Designing a minibinder against a DUF4391 domain-containing protein

This site poses a problem of mixed chemistry. Aromatic and aliphatic side chains lie among amides and charges of both signs, so a binder must cover nonpolar surface without stranding the polar groups beside it. The target was a DUF4391 domain-containing protein, possibly a single domain of it, and the binder was a helical protein of 93 residues. Every structure and every effect on binding described here was computed, not measured.

Target sequence: MLLNLPETTIYGKKVPKQNFYENPSMTPALKRLFIDQVHSIVWQNKISPFTVNVGTGTYVSEIEIIHIQLNSYDLDKKVLQFIDKTIPYHILFLLEYRNEIQARISFKEESQKAGTFKIGTYYQTDWLSPSQFDLRLEGLSMDSVYENFVYQIAGDRLNFDTDAGKTEPETLKDAVILDGKRQKILNEIAALNNKIDKEKQFNRQTELFSQVKLKRKELEEL

Starting binder: RRRSDDDADSPDDAAAVAAAIRAVAANPDDPRKVFDAYRRLVDRSGGNSRAILRFLDRLRALGASPSVFWLLLLLAGGDSDPEVRERFLALIR

In the starting model, the binder's second helix lay against target Trp43, Pro88 and Tyr89. Its fourth helix spanned those first two residues and the region around target Asn19 and Phe20, while its fifth reached target Glu22 and Pro24.

Trial 1. G78A added a methyl group to a binder loop, where Gly78 had grazed target Pro16. Predicted affinity stayed about level, and the change was not kept. Ala78 made no lasting contact, suggesting that this position contributed little.

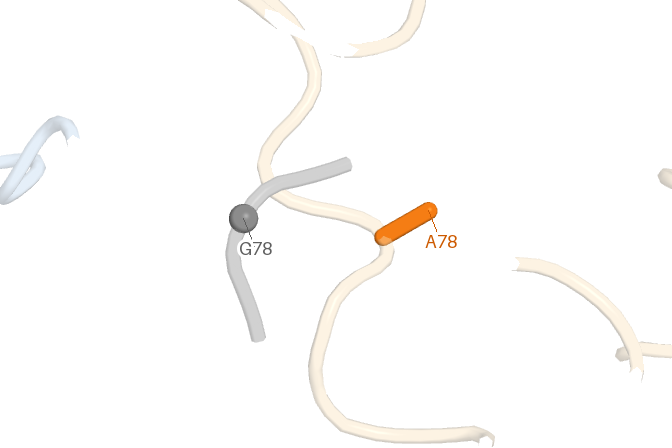
G78A, with the old binder laid onto the new pose and no target residue near enough to draw; close-ups show old side chains in gray, new ones in orange and target residues in blue. These views use one predicted model apiece and draw its polar contacts as dashes; the text goes by what most predictions agree on, which may be fewer bonds.

Trial 2. W70S removed a large ring from the fourth helix. Trp70 had hydrogen-bonded to the backbone of target Asn19 and rested against Phe20, Glu22, Asn23 and Thr86. The variant scored about level with the best design so far, so tryptophan stayed. Ser70 hydrogen-bonded to target Asn23, and binder Leu71 reached target Thr86, which may together have compensated for the missing ring.

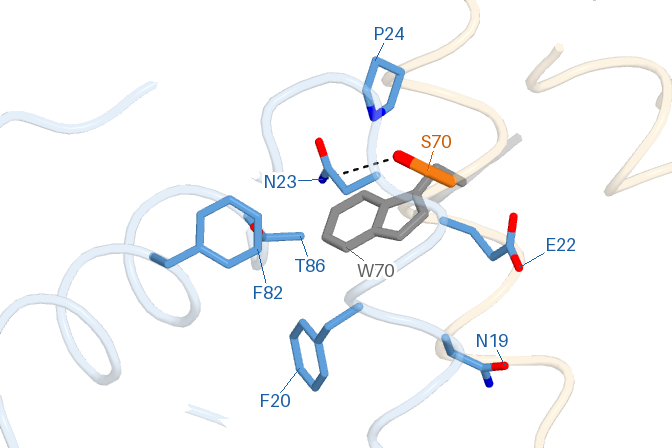
W70S beside target Asn19, Phe20, Glu22, Asn23 and Thr86.

Trial 3. R39M removed a charge from the second helix, where Arg39 had formed a salt bridge with target Glu62 but also sat near the positive Lys46. The change was predicted to strengthen binding and was carried forward. Met39 only brushed target Tyr11. Relief from repulsion, or from the cost of desolvating arginine, probably outweighed the lost salt bridge.

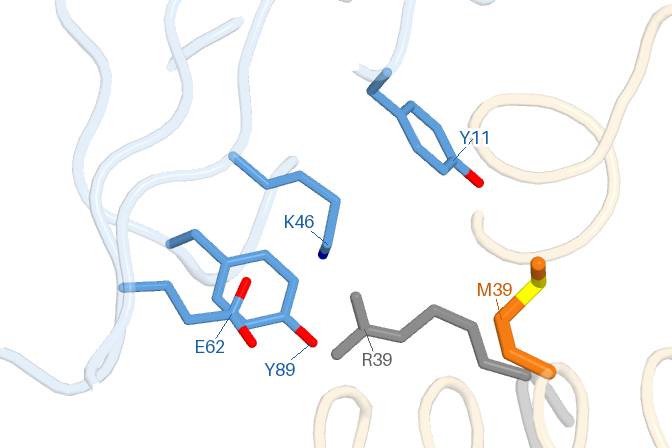
R39M with target Tyr11, Lys46, Glu62 and Tyr89.

Trial 4. P28A replaced a loop proline that had no persistent contact with the target. Predicted affinity rose, and the alanine joined Met39 in the best design so far. Ala28 made no lasting contact either, so contacts did not explain the gain. A freer backbone may have helped the adjoining second helix settle.

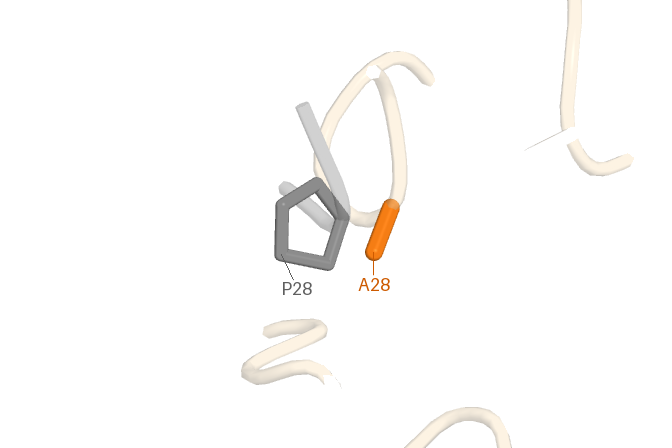
P28A, with no target residue close enough to be drawn.

Trial 5. W70R put a flexible, charged side chain in place of the indole that lay across target Phe20, Glu22, Asn23 and Thr86 and bonded to the Asn19 backbone. The modelled interface deteriorated sharply, and the change was dropped. Arg70 touched target Asn23 and Pro24, and binder Leu73 reached Glu22, but binder Leu71 lost target Ile87 and Ala76 lost its backbone hydrogen bond to target Lys13. Since serine had been tolerated, the likely trouble was arginine disturbing the helix's placement, more than the loss of tryptophan.

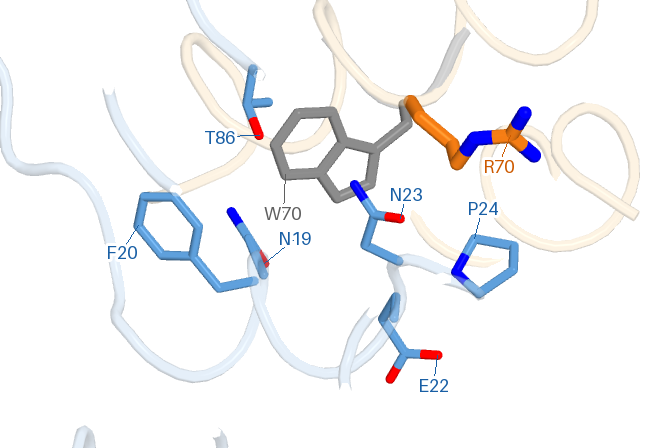
W70R among target Asn19, Phe20, Glu22, Asn23, Pro24 and Thr86.

Trial 6. A76Y and L89A came together. Binder Ala76 had made the backbone hydrogen bond to target Lys13, and Leu89 had leaned on target Glu22. The pair was predicted to weaken binding and was set aside. Tyr76 met target Trp43 and hydrogen-bonded to Tyr89, while Ala89 made no lasting contact. Binder Phe35 shifted from target Trp43 toward Pro88 and Tyr89, and binder Leu73 and Arg85 both lost target Asn19. The tyrosine may have displaced Phe35, but neither change could be blamed alone.

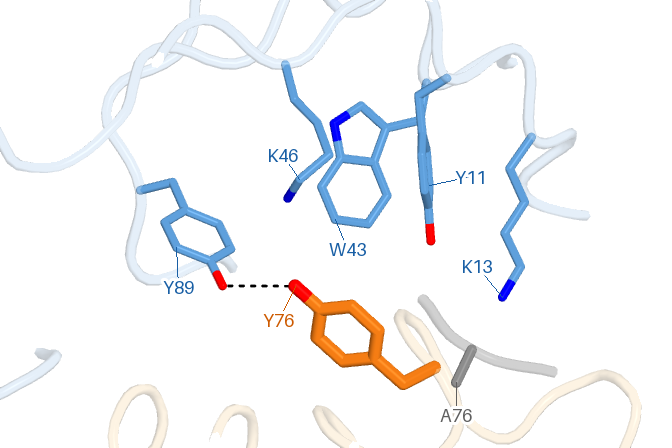
A76Y near target Tyr11, Lys13, Trp43, Lys46 and Tyr89.

Trial 7. L89F enlarged the fifth-helix leucine that rested on target Glu22. It scored below the best design so far and was discarded. Phe89 still touched Glu22, but binder Arg85 lost its hydrogen bond to target Asn19. That bond had also vanished in the variant containing Ala89, hinting that leucine's size helped position the helix.

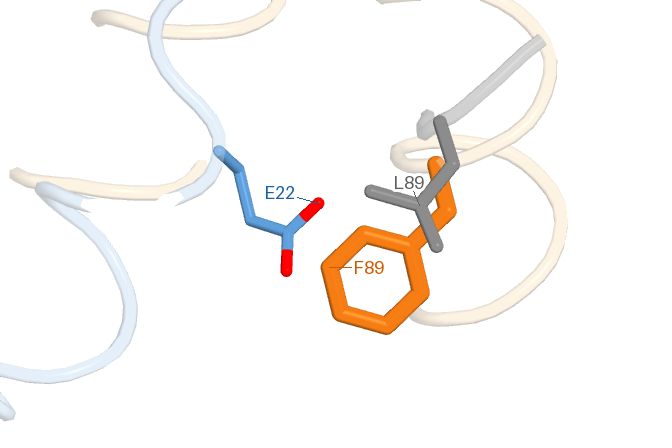
L89F next to target Glu22.

Trial 8. L74Q and R93H altered the fourth helix and the binder's C-terminus. Leu74 had nestled among target Val15, Asn19, Phe20 and Ile87, while Arg93 had no stable partner. The modelled interface improved, and both changes were kept. Gln74 gave up Ile87 but retained the other contacts and hydrogen-bonded to the backbone of target Pro16 and Phe20. His93 lay against target Glu22 and hydrogen-bonded to it. Either set of polar contacts could have accounted for the gain.

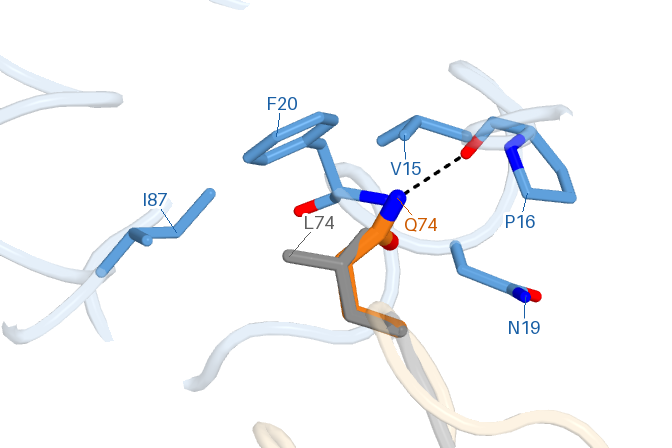
L74Q with target Val15, Pro16, Asn19, Phe20 and Ile87.

Trial 9. A76D introduced a carboxylate where the alanine's backbone had bonded to target Lys13. Predicted affinity fell steeply, so alanine remained. Asp76 did form a salt bridge with Lys13, but the backbone bond disappeared, binder Gln74 lost its bond to target Pro16, and binder Asp36 came near the like-charged target Glu62. As with tyrosine, a larger side chain here seemed to unsettle the surrounding contacts.

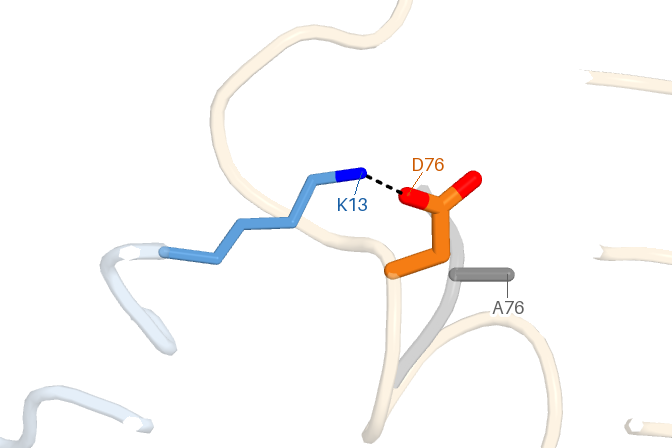
A76D beside target Lys13.

Trial 10. L71F placed an aromatic ring where the leucine had fitted against target Ile87 and Pro88. This was predicted to impair binding severely and was not adopted. Phe71 kept only Pro88. Binder Leu73 lost target Asn19, and Gln74 lost both target Val15 and its bond to Pro16. The rigid ring probably pushed the fourth helix out of its seat.

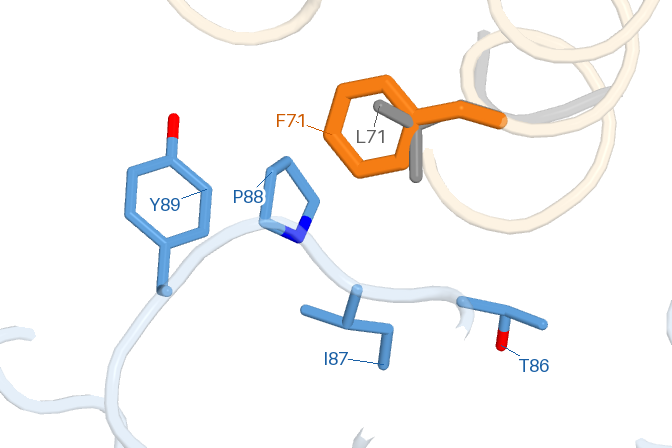
L71F against target Thr86, Ile87, Pro88 and Tyr89.

Trial 11. D30W replaced the loop aspartate just before the second helix, which had only skimmed target Ala114. The variant scored far below the best design so far and was rejected. Trp30 found no steady partner. Binder Phe35 gained target Tyr89, but Pro31 lost target Gly115 and Gln74 lost its bond to the Phe20 backbone. Aspartate often caps the start of a helix, so its role may have been structural.

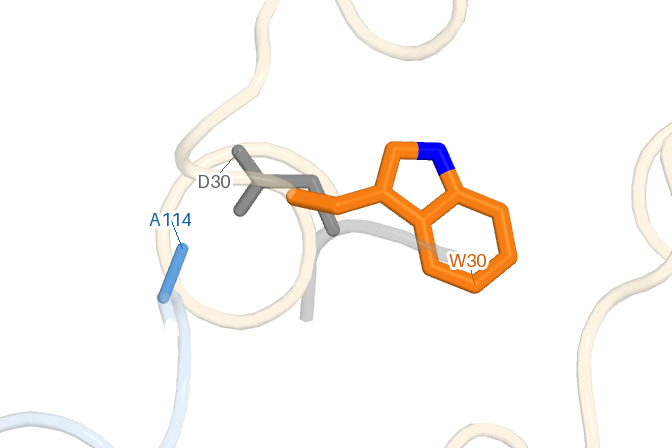
D30W near target Ala114.

Trial 12. P31Y exchanged the compact proline lying on target Pro88 and Gly115 for a tyrosine. Predicted affinity dropped greatly, and proline was retained. The complex could not be modelled reliably, so no new contacts could be assigned. Tyrosine was plausibly too large to fit between these target loops.

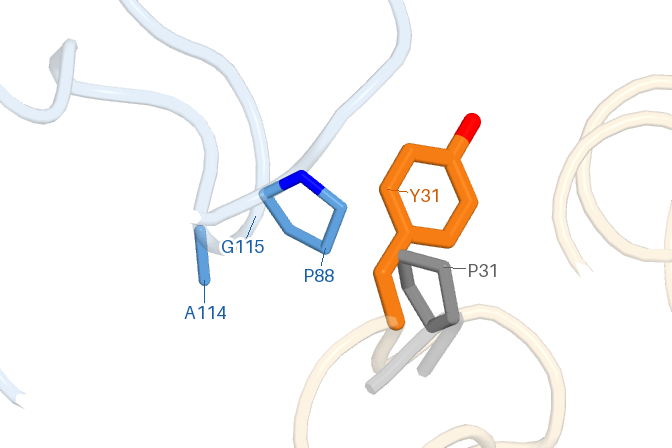
P31Y with target Pro88, Ala114 and Gly115.

Trial 13. Q74L restored the original leucine while leaving His93 in place. Gln74 had touched target Val15, Asn19 and Phe20 and bonded to the Pro16 and Phe20 backbone. Predicted binding was essentially unchanged, and glutamine stayed. Leu74 traded those hydrogen bonds for contact with target Ile87, and binder Pro31 lost target Gly115. With the two residues apparently interchangeable, R93H was the likelier source of the gain in trial 8.

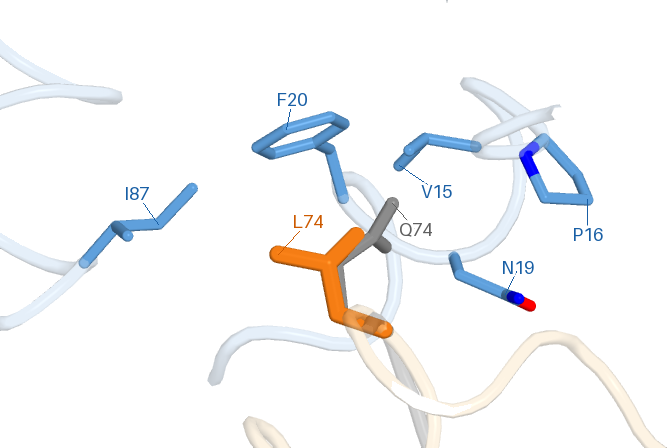
Q74L among target Val15, Pro16, Asn19, Phe20 and Ile87.

Trial 14. R32E and L71Y were made together. Binder Arg32 had lain along target Pro88 and Tyr89, bonding to the Pro88 backbone and pairing with Glu110; Leu71 had touched target Ile87 and Pro88. The combination was predicted to weaken binding drastically and was abandoned. No trustworthy pose emerged. Glutamate would be expected to repel target Glu110, and tyrosine might crowd the site as phenylalanine apparently had, but their effects could not be separated.

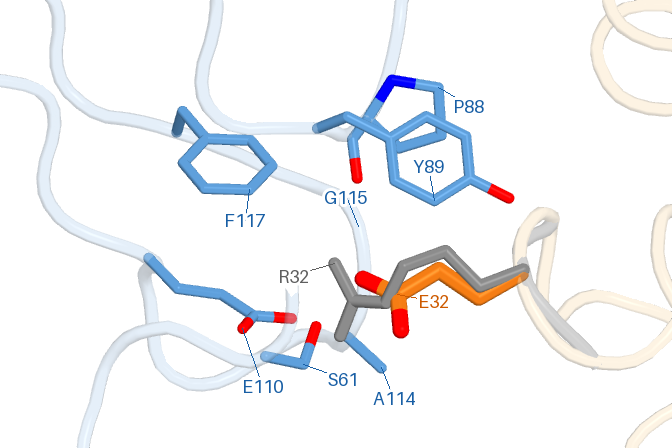
R32E, with the variant laid onto the earlier design's pose, near target Pro88, Tyr89, Glu110 and Phe117.

Trial 15. L73I moved the side-chain branch closer to the backbone in a residue that had rested on target Asn19. The modelled interface deteriorated markedly, and leucine was kept. Ile73 bonded to Asn19 through its backbone, and binder Gln74 and Asp36 gained hydrogen bonds to target Asn23 and Tyr89, respectively. However, Asp36 approached target Glu62, binder Trp70 lost target Thr86 and its bond to Asn19, and Leu71 lost target Ile87. Beta-branching, which suits helices less well, may have shifted the fourth helix.

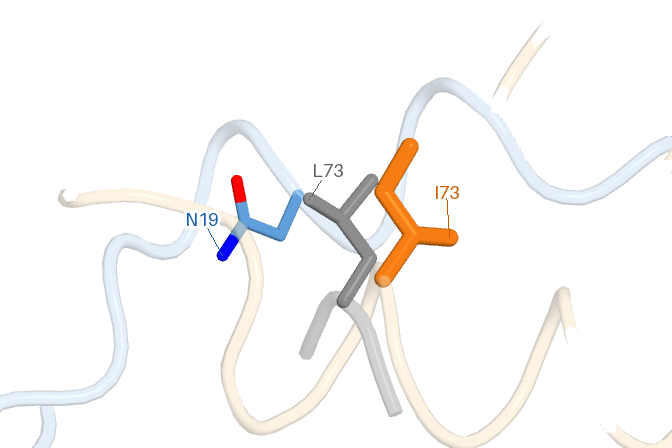
L73I beside target Asn19.

The best design overall came from trial 8 and carried P28A, R39M, L74Q and R93H. It scored far above the starting binder, and its interface was predicted with confidence.

Final binder: RRRSDDDADSPDDAAAVAAAIRAVAANADDPRKVFDAYMRLVDRSGGNSRAILRFLDRLRALGASPSVFWLLLQLAGGDSDPEVRERFLALIH

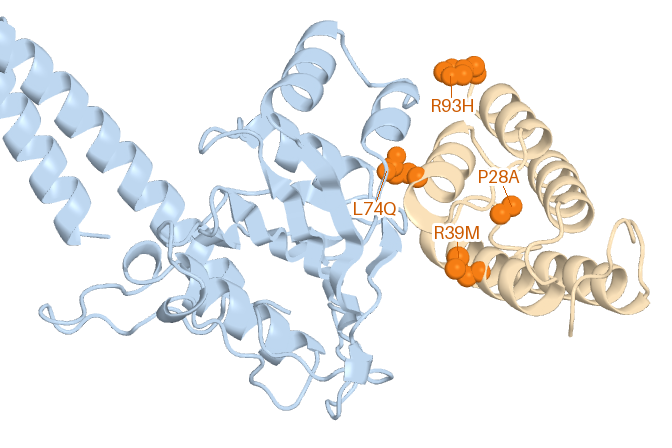
The final complex, with the target pale blue, the binder pale orange and side chains that differ from the start as orange spheres.

The predictions favored a close nonpolar fit around target Trp43, Ile87, Pro88 and Tyr89, supplied by binder Pro31, Phe35, Leu71 and Leu75, though Phe35 and Leu75 were never varied. Binder Arg32 complemented this patch by reaching target Glu110. Around target Asn19 and Glu22, the models preferred leucine at binder positions 73 and 89 and, by inference, histidine at 93. Position 70 accepted tryptophan or serine, and position 74 leucine or glutamine. Alanine suited positions 28 and 76, aspartate position 30, and neutral methionine position 39, near the target's opposing charges.

The predictions argued against aromatic rings at binder positions 30, 31, 71 and 89, arginine at 70, isoleucine at 73 and aspartate at 76. Above all, they favored keeping the fourth helix seated, since a new salt bridge or hydrogen bond did not appear to repay disturbing it.